Engineer: This site on a capsid decoration protein is made of loops rich in threonine, glycine and alanine. How does a binder grip a surface that offers mostly small side chains, hydroxyls and exposed backbone?

The target is: MAITATSYGLNHDAAFTGMVADGQVANIVSKINDDTVTVAYGKGVVRSGEKGFKAATTNSTADNFVGVLVRELNRAYADGATFGAPVDRPASVLTAGVIWVTVAEDVVVGDAAFLRVGATQTGDFAKSAGEGVTLSVAIPGAKFLTAAKAGGLAKLSMVVGG

The starting minibinder, 77 residues long, is: SQEEEDEALNREMYRIAQENEANEKEIGRKMYEFLKKIGGLDEKEIPYDEKKAGSPKYLNKLFNAFKRFLARRKARQ

Computed backbone of the complex, before any changes:
């Protein structure tokens, strides 16, 4: 269950997937969506060439991980497509820092984070390796800072990407 | 080339799952239909199971059938 803004005032008080958390040091880079589809904000993504990213697949490894797509708050992207980074367009990727993400499993504070690379919930984060369609890869140095139920939002802390 | 075609088939499997995350049974139904369409599964071996169409275990059976299909295509070339 996602937490909404109505009890917290301004939108920046509410968590949403792809929202950079807190005022901590964050490393954000610009990379081109080199996939064939829009990739939703808040998803973890993998390297494509020198300057691009794409959605993960079962062949993706932790070394391929670039970071998490940072959500833009511009309504111009609501034209019937997935709310995310359009094909062949640049997007902001958080490579180190803290960001709100959707979790694929129940997580607690301190659980090590895995990037879902299987076909279901691809790019969301889990606490276990899974298998097949839930296959996930551990991201070194990444962990959850908050607890959440599967499908909900948690703060992901990560120190690697790029 | 066949490699480009196989990558496109793999991306279609991922697209089906991604676009239907909010409706888990649709994932299984559409993957099954796609696999039938491309000749990627044997219905006698893996019958359609509407009751389990959204479960990870059933989806793994479908995805494993798909991976075997891609492996057979690669072996022929």
């Amino acid at each position: 269950m996602a937490i909404t803004a109505t009890s917290y005032g301004l939108n920046h008080d509410a968590a949403f997937t792809g929202m950079v958390a807190d005022g901590q040091v964050a490393n954000i880079v610009s990379k081109i969506n080199d996939d064939t589809v829009t990739v939703a904000y808040g998803k973890g993504v993998v390297r494509s060439g020198e300057k691009g990213f794409k959605a993960a697949t079962t062949n993706s490894t932790a070394d391929n991980f670039v970071g998490v797509l940072v959500r833009e708050l511009n309504r111009a992207y609501a034209d019937g497509a997935t709310f995310g980074a359009p094909v062949d367009r640049p997007a902001s990727v958080l490579t180190a820092g803290v960001i709100w993400v959707t979790v694929a499993e129940d997580v607690v504070v301190g659980d090590a984070a895995f990037l879902r690379v299987g076909a279901t919930q691809t790019g969301d984060f889990a606490k276990s390796a899974g298998e097949g369609v839930t296959l996930s890869v551990a991201i070194p140095g990444a962990k959850f800072l908050t607890a959440a139920k599967a499908g909900g939002l948690a703060k992901l802390s990560m120190v690697v990407g790029g | 080339s066949q490699e480009e075609e196989d990558e496109a088939l793999n991306r279609e499997m991922y697209r089906i799952a991604q676009e239907n995350e909010a409706n888990e049974k649709e994932i299984g139904r559409k993957m099954y239909e796609f696999l039938k369409k491309i000749g990627g599964l044997d219905e006698k071996e893996i019958p359609y199971d509407e009751k389990k169409a959204g479960s990870p275990k059933y989806l793994n059976k479908l995805f494993n059938a798909f991976k075997r299909f891609l492996a057979r295509r690669k072996a022929r070339q």

Analyst: At the start, it presents helices 1 and 3 and a loop residue to that surface. All structures and binding outcomes here are computational estimates, and none has been measured. Each mutant is compared with the baseline, the best design so far.

Engineer: What does E21I do in the binder's loop?

Analyst: Predicted affinity is lower. Glu21 forms a salt bridge with target Lys43, though it also lies near the like charge of target Asp124. Isoleucine has no charge to pair, and the mutant cannot be placed reliably.

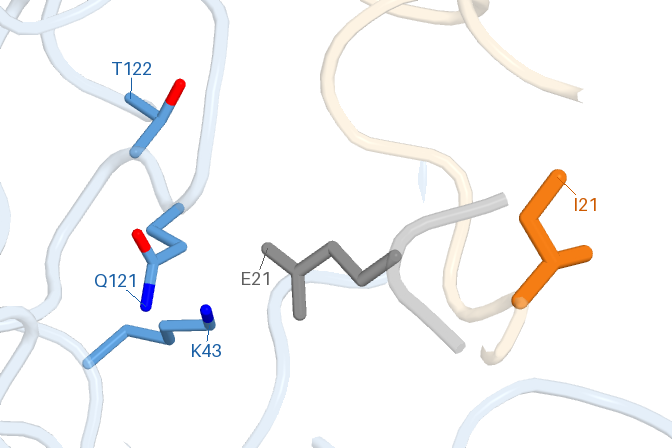
E21I is laid onto the earlier pose, with the old side chain gray, the new one orange, and target Lys43, Gln121 and Thr122 blue. Dashes in these pictures mark polar contacts in a single prediction; the description keeps to bonds found in a majority of the models.

Engineer: And Y14Q, in helix 1?

Analyst: The modelled interaction gets weaker. Tyr14 rests against target Thr57, Gly118, Ala119 and Thr122, and hydrogen-bonds to the backbone of Thr58 and Val117. The mutant's pose is uncertain, but glutamine probably cannot cover both loops as the ring does.

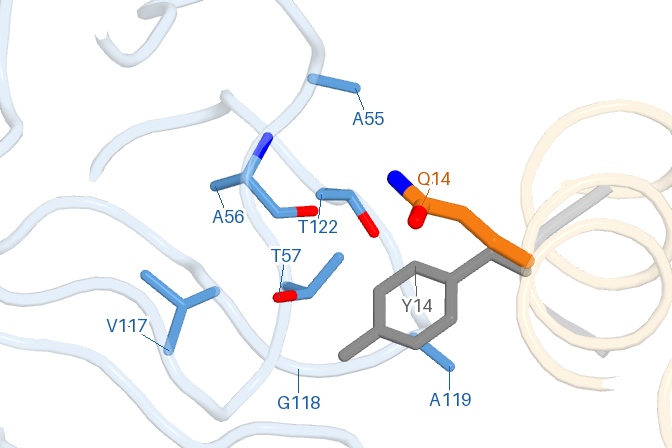
Y14Q is overlaid on the earlier pose near target Thr57, Val117, Gly118, Ala119 and Thr122.

Engineer: What about E21D?

Analyst: It is expected to hurt. Aspartate keeps the charge on a shorter side chain, so it may not reach target Lys43 as well. Without a dependable pose, that remains an inference.

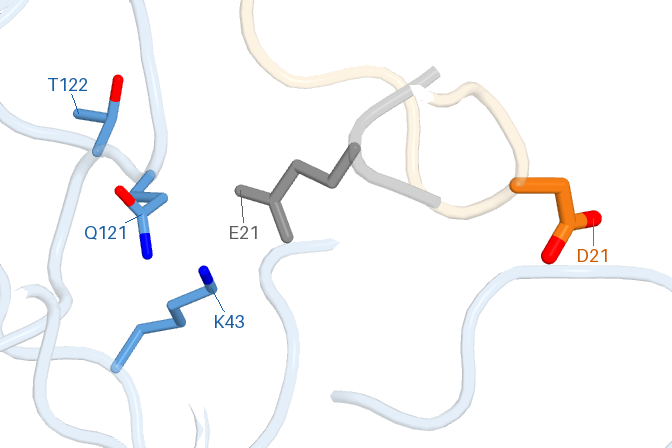
E21D is superimposed on the earlier pose beside target Lys43, Gln121 and Thr122.

Engineer: How does A17H fare in helix 1?

Analyst: It scores below the baseline. Ala17 sits against target Ala119, where a histidine ring may lack room, and the prediction settles on no clear arrangement.

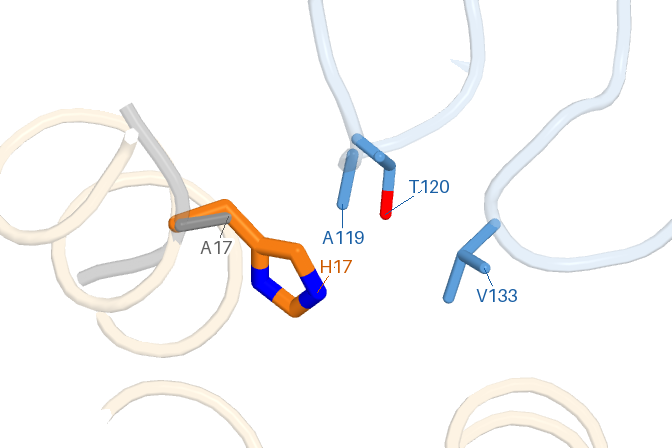
A17H is shown with target Ala119, Thr120 and Val133.

Engineer: And E21Y?

Analyst: This is expected to be a weaker binder. Tyrosine cannot form the salt bridge to target Lys43, and its placement is unresolved. With isoleucine and aspartate also behind, both glutamate's length and its polarity may matter.

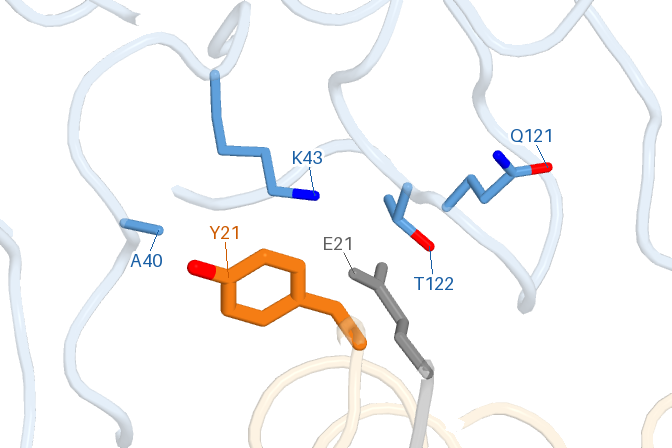
E21Y appears with target Ala40, Lys43, Gln121 and Thr122.

Engineer: What happens with F63Y, in helix 3?

Analyst: Predicted affinity is about the same, so the starting design remains the baseline. Phe63 lies against target Ala119 and Val133. Adding a hydroxyl leaves the pose uncertain, and the contacts do not explain the even result.

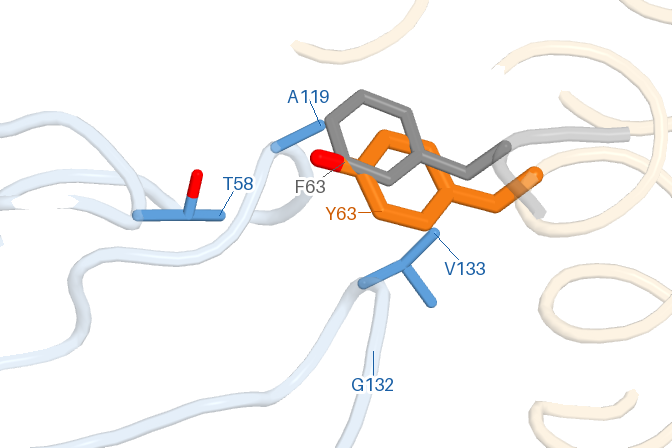
F63Y is drawn with target Thr58, Ala119, Gly132 and Val133.

Engineer: And K67Q, on the same helix?

Analyst: The modelled interaction gets much stronger, and this becomes the baseline. Lys67 has no lasting contact, whereas Gln67 touches target Thr58 and hydrogen-bonds to it. A neutral amide can donate or accept a hydrogen bond, which plausibly suits threonine. Elsewhere, binder Gln18 gains a hydrogen bond to target Thr122, while binder Glu21 loses its salt bridge, so that pairing appears dispensable.

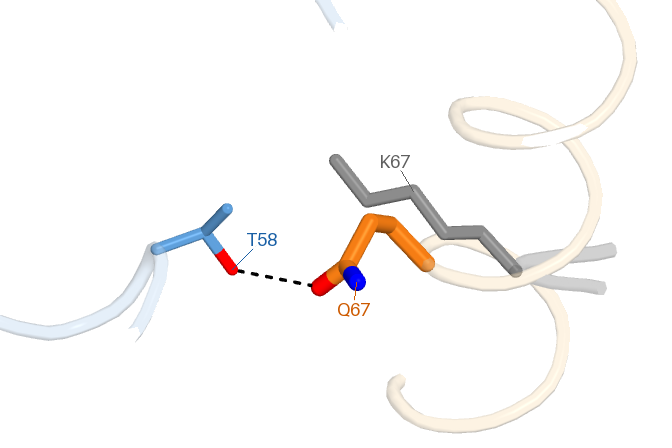
K67Q is shown beside target Thr58.

Engineer: What does N10E do in helix 1?

Analyst: It is expected to hurt. Asn10 only grazes target Thr57. Glu10 gains a hydrogen bond to target Thr58, but binder Gln67 loses its own to that residue, suggesting that the two compete.

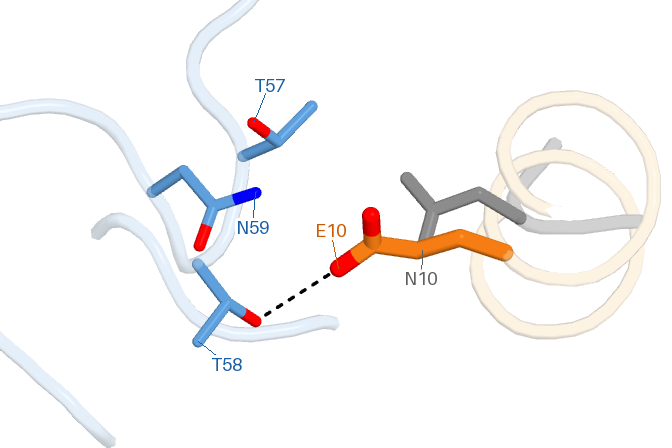
N10E appears with target Thr57, Thr58 and Asn59.

Engineer: How does F63Y fare on this baseline?

Analyst: Predicted affinity is far lower. Phe63 now contacts target Thr58 and Gly132 as well as Ala119 and Val133, and the tyrosine mutant has no trustworthy pose. A more enclosed ring may have less room for a hydroxyl, which could explain why the same substitution is neutral in the starting design.

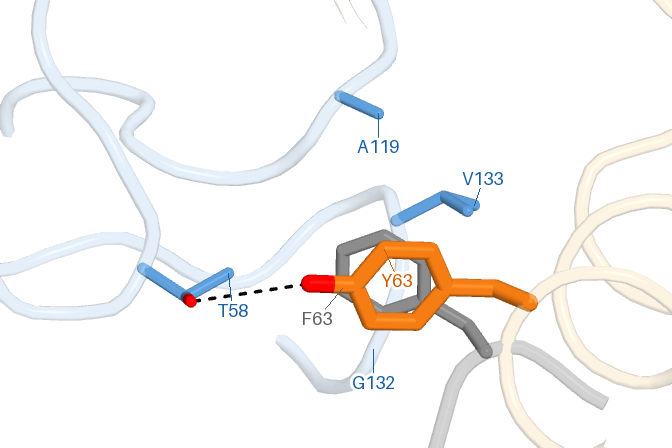
F63Y is shown among target Thr58, Ala119, Gly132 and Val133.

Engineer: And N10Q?

Analyst: It scores above the baseline and is carried forward with K67Q. Longer than asparagine, Gln10 makes fuller contact with target Thr57 and hydrogen-bonds to Thr58, while binder Gln67 keeps its bond. Glutamate has similar reach, so the neutral amide seems to be what allows sharing.

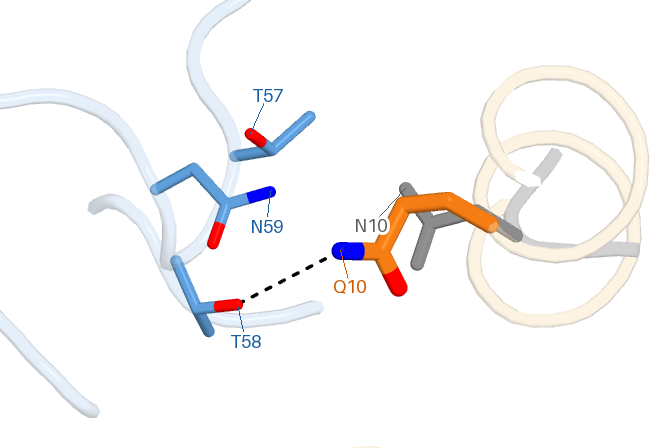
N10Q is drawn beside target Thr57, Thr58 and Asn59.

Engineer: What about N64A, in helix 3?

Analyst: This mutant is expected to be a much weaker binder. Asn64 merely brushes target Gly132, and alanine makes no consistent contact. Binder Leu59 gains contact with target Val133, but binder Gln67 loses both its packing and its hydrogen bond with target Thr58. Asn64 may therefore help position its neighbour a helical turn away.

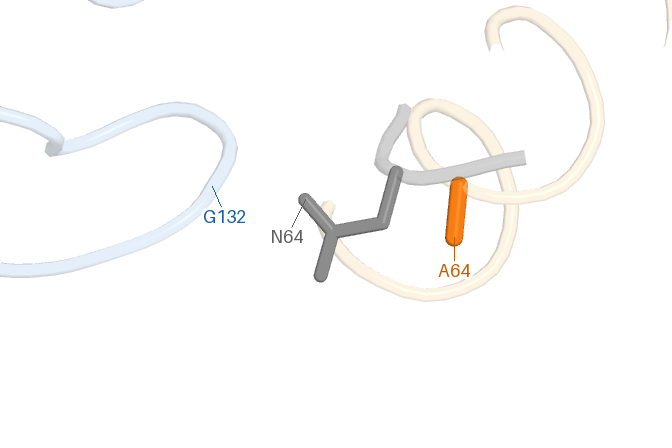
N64A is shown near target Gly132.

Engineer: And Q67Y?

Analyst: The modelled interaction gets much weaker. Tyrosine hardly meets target Thr58, and glutamine's hydrogen bond is gone. Binder Phe63 loses contact with target Thr58 and Gly132, and binder Arg11 loses a salt bridge to target Asp35. Together with a new contact between binder Arg15 and target Val37, this suggests that the bulky ring shifts the binder.

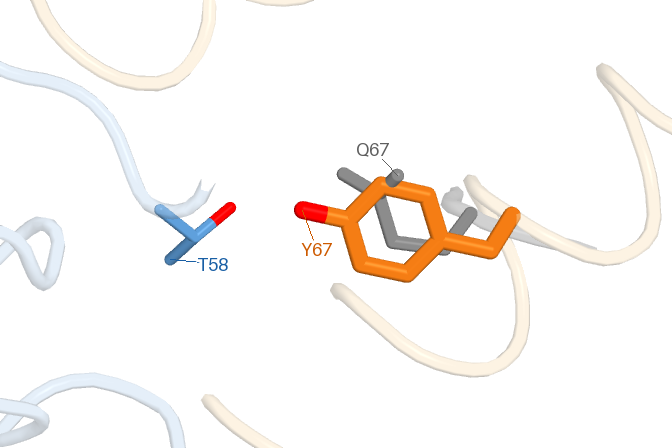
Q67Y appears beside target Thr58, with the old binder laid onto the new pose.

Engineer: What does I27M do in helix 2?

Analyst: It is expected to help, and it joins the baseline. Ile27 has no regular partner on the target, while Met27 settles against target Thr120, probably because its unbranched, flexible chain reaches farther. Binder Glu21 also gains contact with that threonine and a hydrogen bond to the backbone of target Gln121.

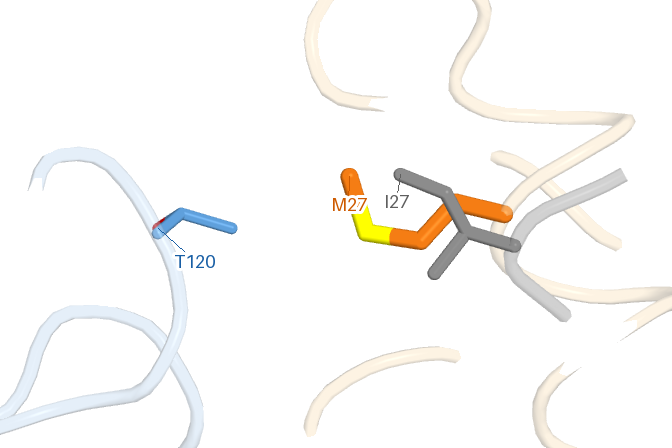
I27M is drawn with target Thr120.

Engineer: How does Y14Q fare in this background?

Analyst: It scores far below the baseline. Tyr14 still spans the target loops carrying Thr57 and Ala119 and bonds to the backbone of each. With glutamine, no reliable pose emerges, so the contacts gained elsewhere apparently cannot replace the tyrosine.

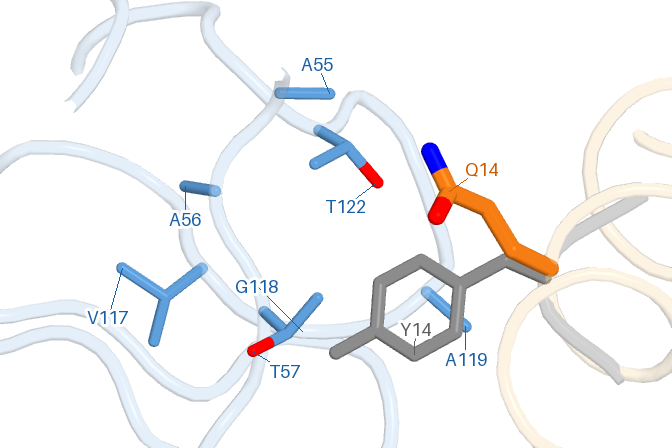
Y14Q is laid onto the earlier pose among target Thr57, Val117, Gly118, Ala119 and Thr122.

Engineer: And N60Y, in helix 3?

Analyst: Predicted affinity is much lower. Asn60 fits against target Glu131 and Gly132 and hydrogen-bonds to the backbone of Val133. The mutant's placement is doubtful, but tyrosine is plausibly too large for such a close approach to the main chain.

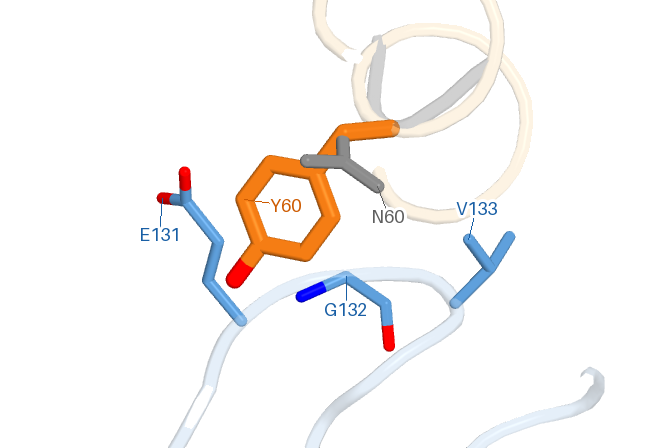
N60Y is overlaid on the earlier pose with target Glu131, Gly132 and Val133.

Engineer: What about F63N?

Analyst: It is expected to hurt badly. Phe63 bridges target Thr58, Ala119, Gly132 and Val133, and the asparagine mutant cannot be positioned with confidence. A small polar amide probably cannot replace that broad nonpolar face.

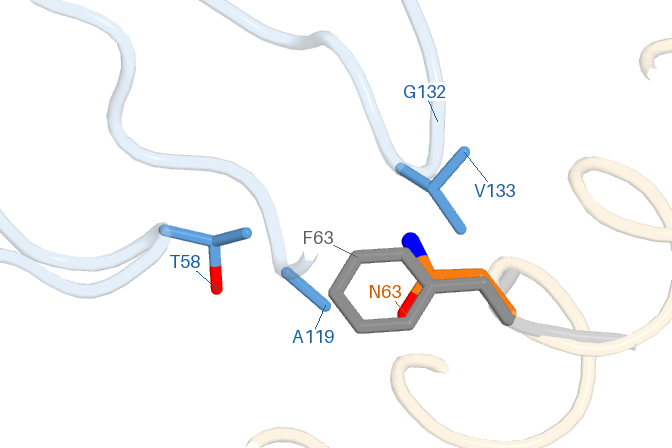
F63N is superimposed on the earlier pose near target Thr58, Ala119, Gly132 and Val133.

Engineer: Which design comes out best overall?

Analyst: The one carrying K67Q, N10Q and I27M, whose predicted affinity is far higher than the starting design's and whose interface is modelled with confidence.

Its sequence is: SQEEEDEALQREMYRIAQENEANEKEMGRKMYEFLKKIGGLDEKEIPYDEKKAGSPKYLNKLFNAFQRFLARRKARQ

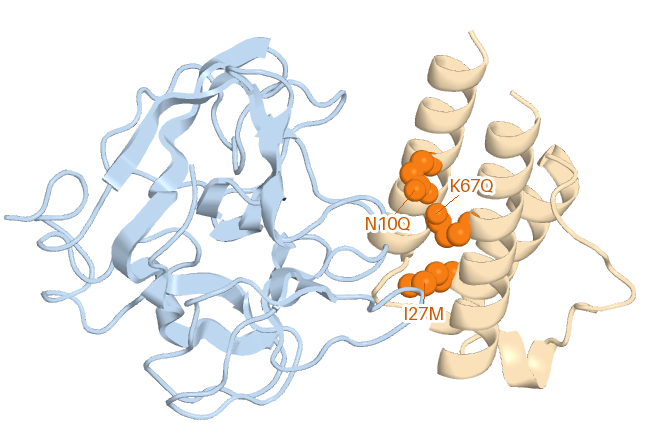
The whole final complex shows the target pale blue, the binder pale orange, and side chains that differ from the start as orange spheres.

Engineer: So what does this target want from a binder?

Analyst: The predictions favor aromatic rings lying across its small loop residues: binder Tyr14, which also hydrogen-bonds to backbone, and nonpolar Phe63. Beside target Ala119, they favor keeping binder Ala17 small.

Around that core they prefer neutral amides, with binder Gln67 bonding to target Thr58, binder Gln18 to target Thr122, and binder Asn60 to the backbone of target Val133. Binder Gln10 and Asn64 are favored too, although neither is among the final model's main contacts. Binder Met27 and Glu21 supply the reach to meet target Thr120, and binder Arg11 hydrogen-bonds to target Thr36.

The predictions argue against trading either ring for an amide, adding a hydroxyl to Phe63, placing rings at binder positions 17, 60 or 67, and making Glu21 shorter or hydrophobic. They also disfavor substitutions that cost Gln67 its hydrogen bond, even when another contact appears in exchange.